The target was the bacterial protein Plasmid stabilization system.

Target sequence: MTFKDVYILKDAVNDLEDGKIFYDQQELGVGDYFWDSVLADMESLMIHAGIHKKSNALHQMLAKRFPYVIYYEIKNDIVYVVAVLPMRRNPVWIIKKLEERS

Starting binder sequence: MEKEKKKLKKKLKKELLKKFKEARRRAASADANNEEEIEKAEKKIIFELDMAFAREMIKLNGYVSPEELEELQKELEEEYKKIMKIFKKKKKR

Predicted complex (target, then binder):
Amino acid sequence: MTFKDVYILKDAVNDLEDGKIFYDQQELGVGDYFWDSVLADMESLMIHAGIHKKSNALHQMLAKRFPYVIYYEIKNDIVYVVAVLPMRRNPVWIIKKLEERS
Amino acid sequence: MEKEKKKLKKKLKKELLKKFKEARRRAASADANNEEEIEKAEKKIIFELDMAFAREMIKLNGYVSPEELEELQKELEEEYKKIMKIFKKKKKR
């Protein structure tokens, strides 16, 4: 099954920017690698969306190369990426962050 | 061939979890004089673990099922939590 599109919502783009900043502060250039890798993971949702577990009303996909979780929903055969958050954040913080976005 | 892939996955997961155990020891023994030094040490350890994760996932390329990824995620979330708690305690003083 193929979806019509994958949209990356503004808050998820901001999450990517935050991750890029963190990695570039440690080693310049790693942020671009993070960004490109997670974008490629999101592109895979054109084919694989809906197979991932749901938690807190959103599907969750573990990024292939970085310890980040991609949170997305499906509406009318379109995938909406709502958040891209690191595993190291505690569950309470993640739930609160996701609630603020909807 | 299925047995060999399963052995590789176990070996790489074990190596990754070993790095988290070593990082916990480094975090516990970190000698830092102020909150700024503690935060710098924390970011460095998290970065190193994130890079270790990336390297192991490259080696596993295509061998890990969605179910196996989910199990790994749960284990790593616990390991990251342990490290974050160590640094949180150091920041209190």
């Amino acid at each position: 099954m193929t979806f019509k599109d994958v949209y990356i919502l503004k808050d998820a783009v901001n999450d990517l920017e935050d991750g890029k900043i963190f990695y570039d502060q440690q080693e310049l250039g790693v942020g671009d690698y993070f960004w490109d890798s997670v974008l490629a993971d999101m592109e895979s949702l054109m084919i694989h969306a809906g197979i991932h577990k749901k938690s807190n009303a959103l599907h969750q996909m573990l990024a292939k190369r970085f310890p980040y979780v991609i949170y997305y929903e499906i509406k009318n055969d379109i995938v909406y990426v709502v958040a891209v958050l690191p595993m190291r954040r505690n569950p309470v913080w993640i739930i609160k962050k996701l609630e603020e976005r909807s | 061939m299925e047995k060999e892939k399963k052995k590789l996955k176990k070996k790489l997961k074990k190596e990754l979890l070993k790095k988290f155990k070593e990082a916990r020891r480094r975090a516990a023994s970190a000698d830092a004089n102020n909150e700024e030094e503690i935060e710098k040490a924390e970011k460095k350890i998290i970065f190193e673990l994130d890079m270790a994760f990336a390297r192991e996932m490259i080696k596993l390329n295509g061998y890990v099922s969605p179910e196996e990824l989910e199990e790994l995620q749960k284990e790593l979330e616990e390991e990251y939590k342990k490290i974050m708690k160590i640094f949180k305690k150091k920041k209190k003083r």

All structures and outcomes below were predicted computationally, and none was checked by experiment.

## Step 1: Lys3, Asn61 and Tyr80

K3E+N61D+Y80L was flagged for a predicted affinity loss, so the starting design remained the template, the best design so far. Binder position 3 stayed clear of the target, while the loop residue Asp61 gained salt bridges to target Lys64 and Arg65. On binder helix 3, Tyr80 had lain against target Pro67, Met87 and Arg88, but leucine reached only Arg88. Losing the broad ring may have outweighed the new charge pairing.

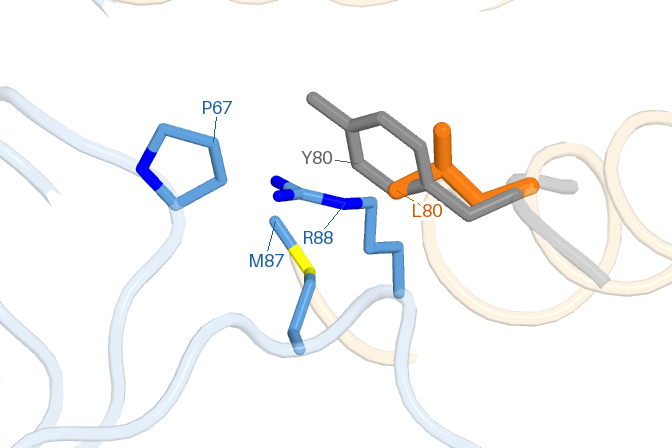
Y80L beside target Pro67, Met87 and Arg88, with the old side chain gray, the new one orange and target residues blue. Throughout, dashed lines are the polar contacts of just the one model drawn; the text goes by what most predictions agree on, which may be fewer bonds.

## Step 2: Phe53, Ile58 and Glu77

The predicted binding outcome for F53L+I58L+E77T, relative to the template, was a loss. On binder helix 2, Phe53 had covered target Arg65, Phe66, Pro67 and Met87, whereas leucine kept only Pro67. Leu58 left target Arg65 and merely grazed Lys64. Thr77 traded target Met87 for backbone hydrogen bonds to Arg88 and Asn90. The binder shifted, suggesting that the reshaped side chains no longer held it in register.

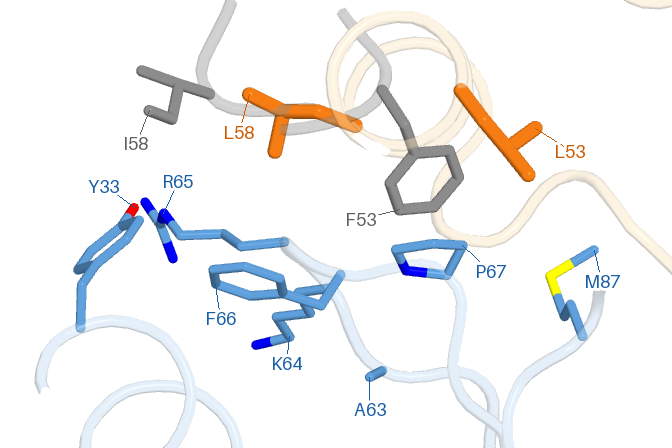
F53L and I58L with target Tyr33, Ala63 through Pro67, and Met87.

## Step 3: Asp50, Ala54 and Gln73

Upon D50I+A54D+Q73M, the complex was predicted to form far less readily. No reliable pose emerged, leaving only the old contacts as evidence. Binder Asp50 had hydrogen-bonded to target Tyr23, which isoleucine's side chain cannot do. Asp54 put a charge where alanine had brushed target Arg65, and Met73 replaced a glutamine resting on target Leu62 and Met87.

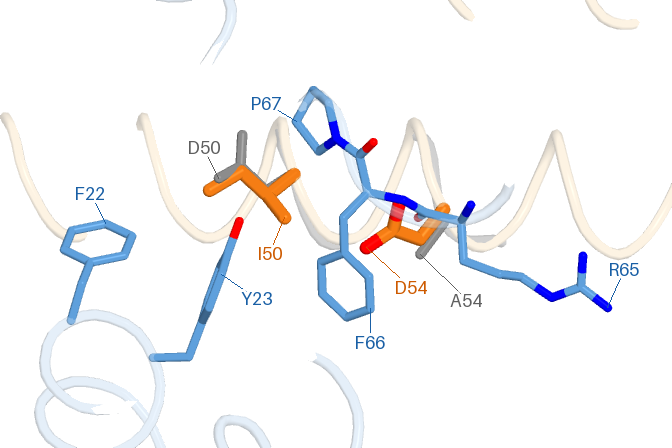
D50I and A54D, overlaid on the template's pose, near target Phe22, Tyr23, Arg65, Phe66 and Pro67.

## Step 4: Met1, Phe53 and Gln73

Following M1S+F53Y+Q73E, the complex showed impaired binding in the prediction. Binder position 1 made no lasting contact either way. Tyr53 kept target Arg65, Phe66 and Pro67 but lost Met87, while Glu73 gave up target Leu62 and formed a salt bridge with Arg88. Binder Glu77 also left Met87. Added polarity may have disturbed packing around this nonpolar part of the target.

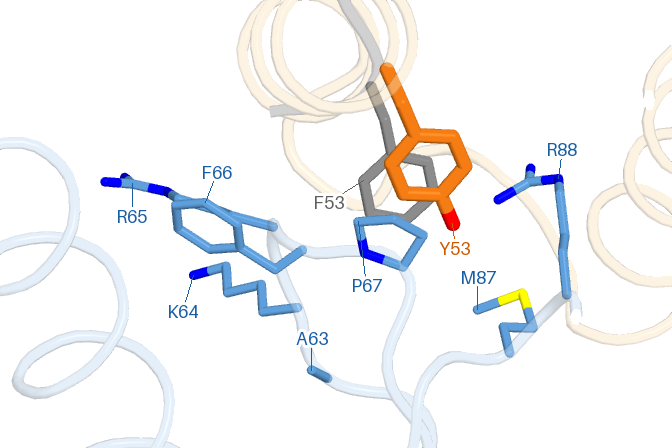
F53Y beside target Ala63 through Pro67, Met87 and Arg88.

## Step 5: Lys43, Phe53 and Tyr80

K43D+F53Y+Y80L drew a flag for a predicted drop in affinity. Binder Asp43 lay against target Phe22, as lysine had. Tyr53 again missed target Met87, and Leu80 touched Met87 and Arg88 but not Pro67. Both aromatic substitutions had already appeared in weaker designs, making them the likelier causes, although neither was tested alone.

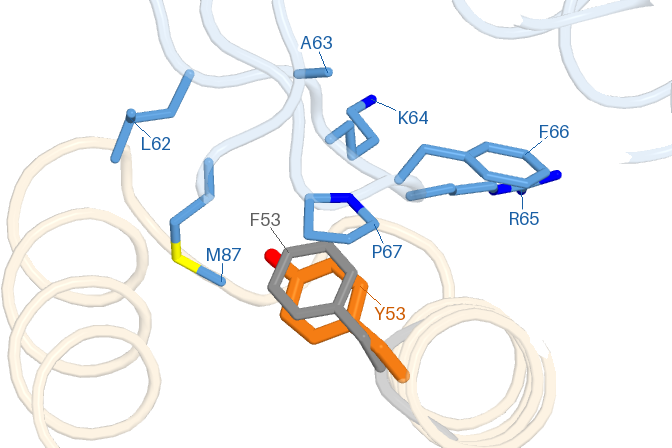
F53Y with target Leu62 through Pro67 and Met87.

## Step 6: Met51, Glu70 and Gln73

For M51Q+E70N+Q73I, the computed binding outcome against the template was a large loss, with no dependable placement of the binder. Its Met51 had nestled among target Tyr23, Val30 and Phe66, a hydrophobic patch probably ill suited to glutamine's amide. Asn70 also removed the charge that had paired with target Lys53, and Ile73 introduced a branched side chain where glutamine had met target Leu62 and Met87.

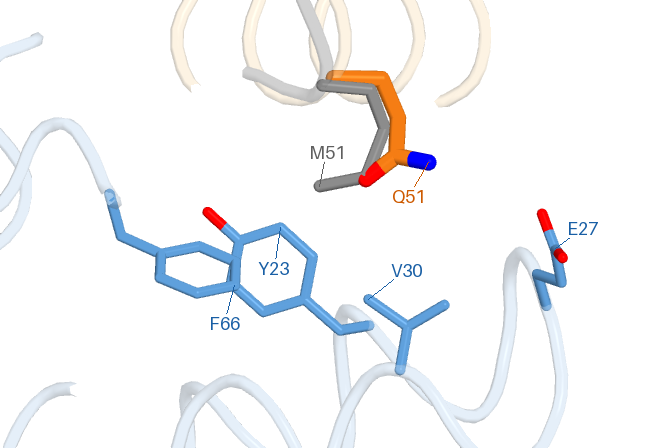
M51Q among target Tyr23, Glu27, Val30 and Phe66.

## Step 7: Phe47, Phe53 and Asn61

With F47I+F53K+N61K, the modelled complex formed much less readily, and its geometry was uncertain. Binder Phe47 had spread across Tyr23, Gln26, Glu27 and Val30 on the target, a surface that isoleucine would probably cover poorly. The lysines at binder positions 53 and 61 also brought positive charge toward the target's Lys64–Arg65 loop, inviting repulsion.

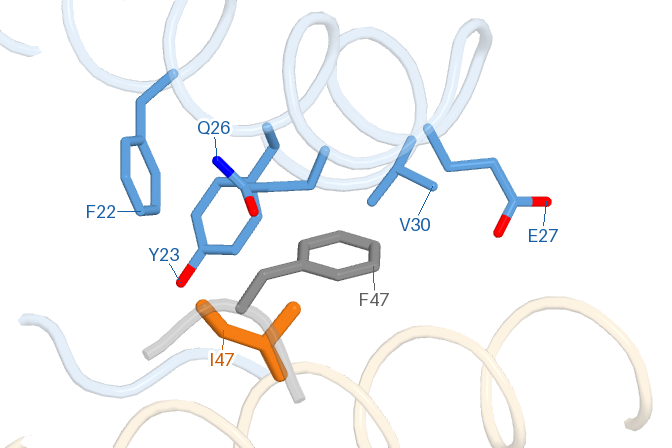
F47I facing target Phe22, Tyr23, Gln26, Glu27 and Val30.

## Step 8: Phe47, Ile58 and Glu77

After F47M+I58P+E77D, predicted binding was severely impaired, and no trustworthy pose was found. Binder Met47 kept the hydrophobicity of phenylalanine without its flat face. Proline, which lacks a backbone NH, could have distorted helix 2 where Ile58 had met target Arg65. Asp77 shortened a side chain that had reached target Met87.

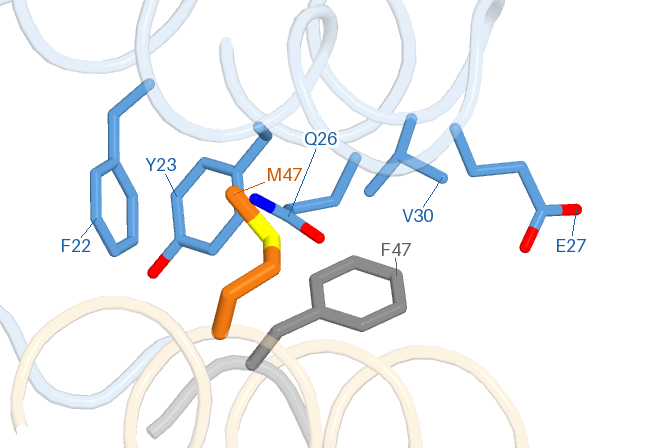
F47M alongside target Phe22, Tyr23, Gln26, Glu27 and Val30.

## Step 9: Ile46, Leu76 and Tyr80

The flag on I46T+L76I+Y80F was a large predicted affinity loss. Binder Ile46 had leaned on target Phe22 and Arg88, but the smaller, more polar threonine only skimmed Phe22. Position 76 moved its faint contact from target Met87 to Arg88, and Phe80 retained only Arg88. Binder Met51 also lost target Tyr23 and Phe66, suggesting that modest substitutions at the edge had loosened the center.

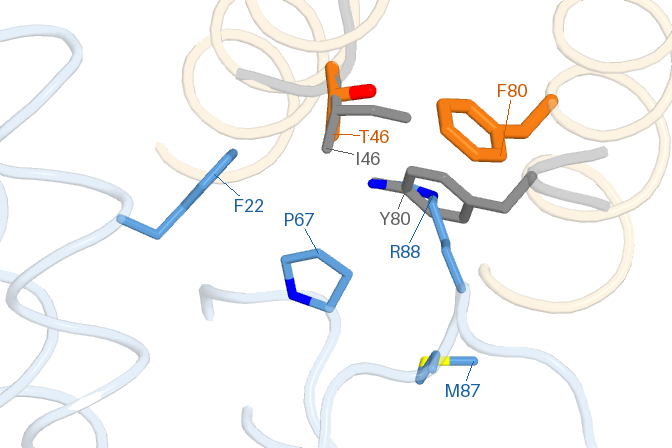
Y80F and I46T with target Phe22, Pro67, Met87 and Arg88.

## Step 10: Met1, Ala54 and Asn61

The predicted binding outcome for M1S+A54V+N61D, compared with the template, was a gain, and this design became the new template. Binder Ala54 had scarcely reached target Arg65, whereas valine packed against Phe66, plausibly filling a small hydrophobic gap. Asp61 again paired with target Lys64 and Arg65, and Ser1 stayed outside the interface. M1S and N61D had each appeared in weaker designs, which pointed toward valine without isolating its effect.

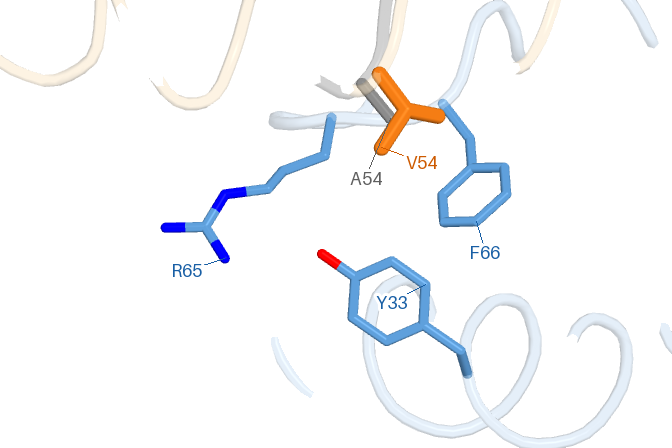
A54V beside target Tyr33, Arg65 and Phe66.

## Step 11: Lys43, Phe53 and Met84

Upon K43F+F53M+M84Y, the complex was expected to form far less readily. Binder Phe43 lost the contact that lysine had made with target Phe22, Met53 kept only target Pro67, and Tyr84 hardly met target Arg88, against which methionine had packed. The binder moved, taking its Phe47 off target Tyr23 and Glu27. The new rings apparently found no surface to suit them.

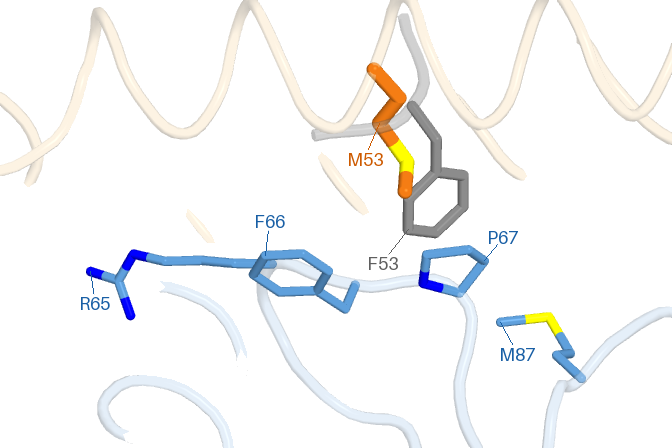
F53M near target Arg65, Phe66, Pro67 and Met87.

## Step 12: Lys43, Ile45 and Met84

Following K43D+I45A+M84Q, the complex showed improved predicted binding, and these substitutions joined the template. Binder Asp43 preserved the contact with target Phe22, and position 45 had no lasting contact before or after. Gln84 replaced packing on target Arg88 with a hydrogen bond to its backbone, a plausible source of the gain. Binder Leu76 reached target Pro67, while Phe53 kept only Pro67, so broad coverage by that ring was evidently not essential.

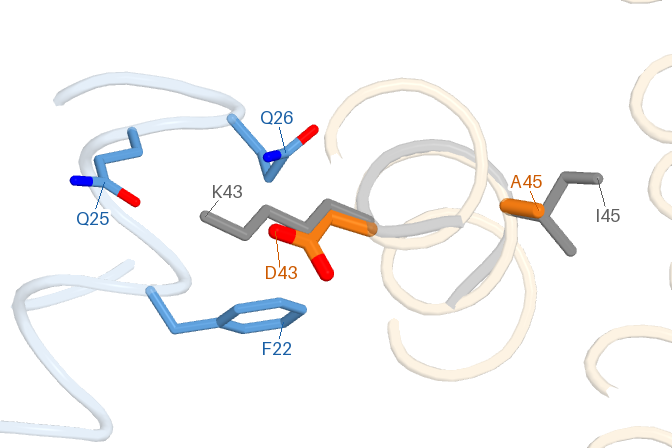
K43D and I45A with target Phe22, Gln25 and Gln26.

## Step 13: Phe47, Val54 and Leu76

F47L+V54A+L76V was flagged for a steep predicted fall in affinity and yielded no credible pose. Each substitution shrank a hydrophobic binder side chain: Phe47 over target Tyr23 and Val30, Val54 against target Phe66, and Leu76 against target Pro67. Together they probably left too little nonpolar surface in contact.

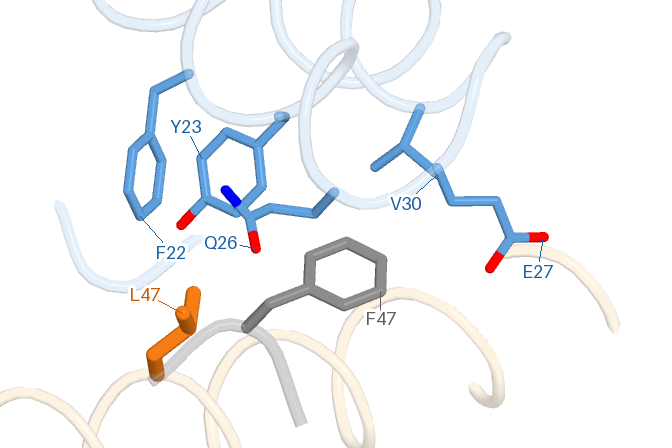
F47L opposite target Phe22, Tyr23, Gln26, Glu27 and Val30.

## Step 14: Lys44, Phe47 and Gln84

Against the template, the modelled binding outcome for K44V+F47L+Q84E was a large loss. Binder Val44 lost lysine's marginal contact with target Gln26. Leu47 touched target Phe22 and Gln26 but abandoned Tyr23, Glu27 and Val30, apparently unable to span the helix as the ring had. Glu84 lost the hydrogen bond to the backbone of target Arg88, perhaps because a carboxylate lacks glutamine's donor group.

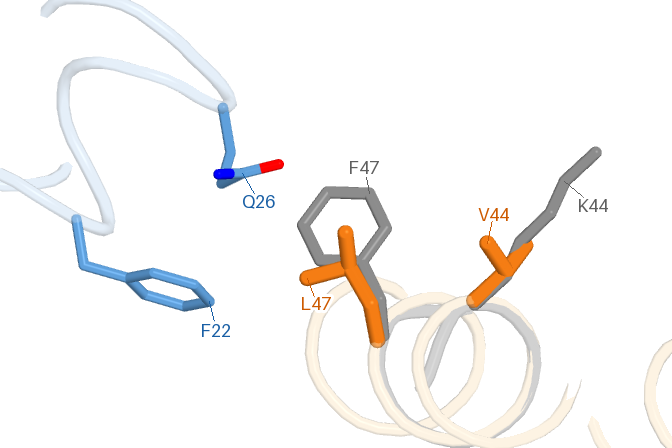
F47L and K44V near target Phe22 and Gln26, with the template overlaid on the new pose.

## Step 15: Asp50, Phe53 and Gln73

With D50W+F53M+Q73E, the predicted complex formed much less readily, and the binder could not be placed with confidence. Its Trp50 put a bulky ring where aspartate had fitted against target Tyr23 and Pro67, probably crowding the site. Met53 removed the ring on target Pro67, and Glu73 again brought charge toward target Leu62 and Met87.

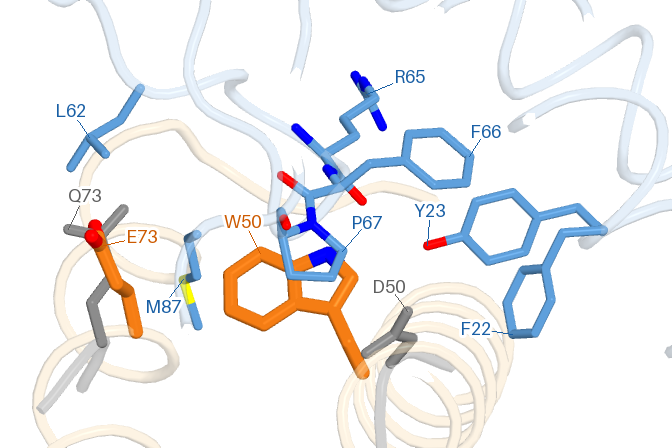
D50W and Q73E with target Phe22, Tyr23, Leu62, Arg65, Phe66, Pro67 and Met87.

## Step 16: Asp50, Val54 and Tyr80

After D50Q+V54F+Y80E, computed binding was heavily impaired, with no settled pose. Binder Gln50 could still form hydrogen bonds, but was longer than the aspartate bonded to target Tyr23 and lacked its charge. Phe54 may have overfilled the space beside target Phe66, while Glu80 removed the ring lying on target Met87 and Arg88.

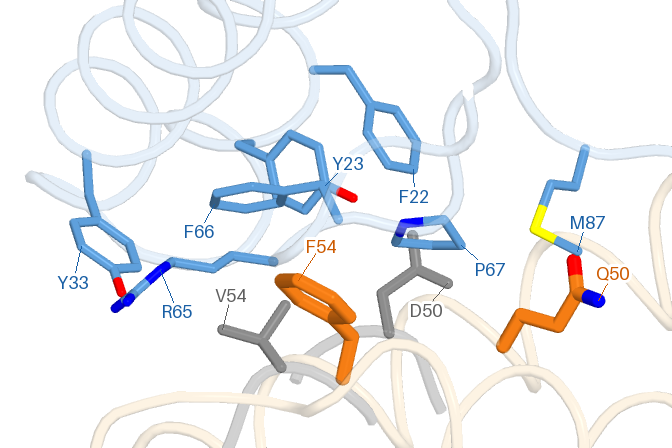
V54F and D50Q among target Phe22, Tyr23, Tyr33, Arg65, Phe66, Pro67 and Met87.

## Step 17: Lys44, Asp50 and Gln73

The flag on K44A+D50H+Q73L was a major predicted affinity loss. Binder His50 packed against target Tyr23, Phe66 and Pro67, but its hydrogen bond went to the Arg65 backbone instead of Tyr23. Leu73 left target Leu62 and Met87 for Lys64, and Ala44 no longer grazed target Gln26. The binder slid, and its Phe47 lost target Tyr23. Histidine's new contacts seemingly came at the expense of the surrounding fit.

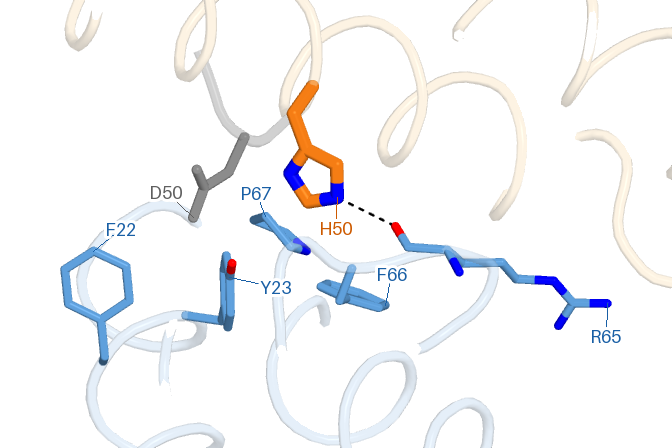
D50H beside target Phe22, Tyr23, Arg65, Phe66 and Pro67.

## Step 18: Asp43, Phe47 and Gln73

The predicted binding outcome for D43F+F47H+Q73W fell far below that of the template, and no convincing pose emerged. Binder His47 offered target Tyr23 and Val30 a smaller, more polar ring. Trp73 may have been too large for glutamine's place against target Leu62 and Met87, and Phe43 had previously failed to engage target Phe22.

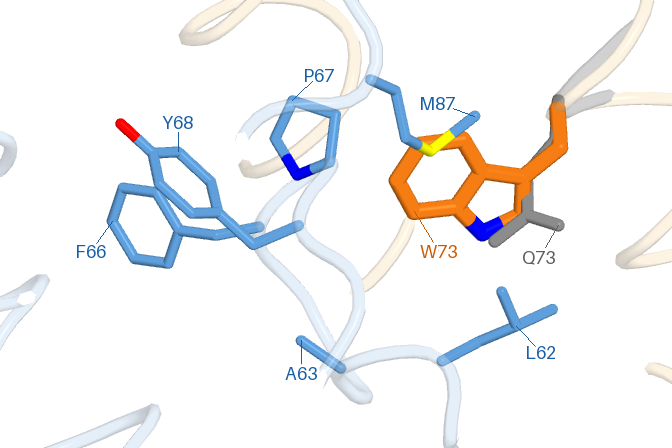
Q73W, overlaid on the template's pose, near target Leu62, Ala63, Phe66, Pro67, Tyr68 and Met87.

## Step 19: Ile46, Phe47 and Met51

Upon I46V+F47Y+M51E, the complex was predicted to form far less readily. Binder Val46 moved from target Phe22 to Arg88, and Tyr47 left its broad seat on the target helix for Phe22 alone. Glu51 only brushed target Gln26, forfeiting methionine's contacts with Tyr23, Val30 and Phe66. The cost of burying a carboxylate there probably contributed.

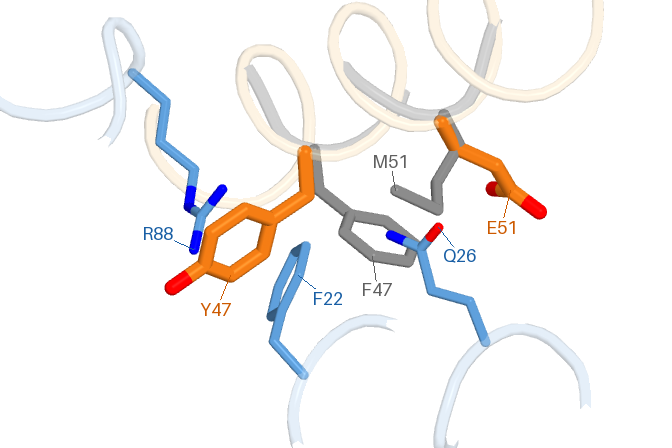
F47Y and M51E near target Phe22, Gln26 and Arg88, with the template overlaid on the new pose.

## What the predictions favored

The best design came from step 12 and carried M1S+K43D+I45A+A54V+N61D+M84Q. Its predicted binding was far better than that of the starting design, and its interface was modelled with confidence.

Final binder sequence: SEKEKKKLKKKLKKELLKKFKEARRRAASADANNEEEIEKAEDKAIFELDMAFVREMIKLDGYVSPEELEELQKELEEEYKKIQKIFKKKKKR

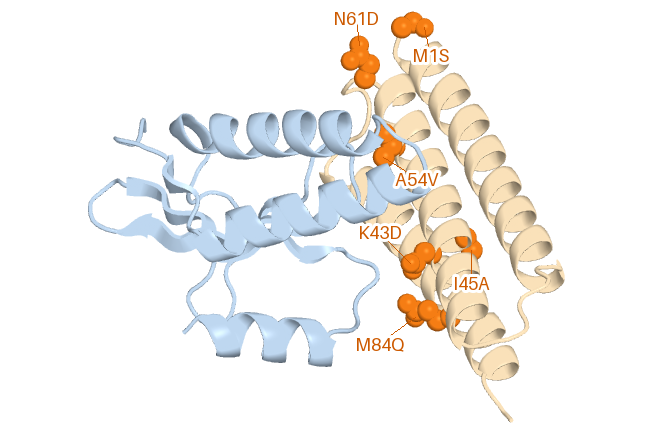
The final complex, with the target pale blue, the binder pale orange and side chains that differ from the start shown as orange spheres.

Because substitutions came in groups, each preference was an inference. On binder helix 2, the predictions favored Phe47 across the target's Tyr23–Val30 surface, Asp50 hydrogen-bonded to target Tyr23, and hydrophobic Met51 against target Tyr23, Val30 and Phe66. Every design that replaced one of these fared far worse. Position 54 suited a compact nonpolar valine against target Phe66, flanked by Phe53 on target Pro67 and Ile58 on target Tyr33 and Arg65. Binder Ile46 and Asp43 covered target Phe22.

On helix 3, the predictions favored Gln73 against target Leu62 and Met87, Leu76 on target Pro67, Glu77 and Tyr80 around target Met87, and Gln84 bonded to the target's Arg88 backbone. Binder Asp61 was retained, although its salt bridges were not among the final contacts.

The changes to avoid were shrinking the central hydrophobic side chains, making positions 47 or 51 more polar, placing bulky rings at 43, 50, 54 or 73, and trading close packing for a salt bridge.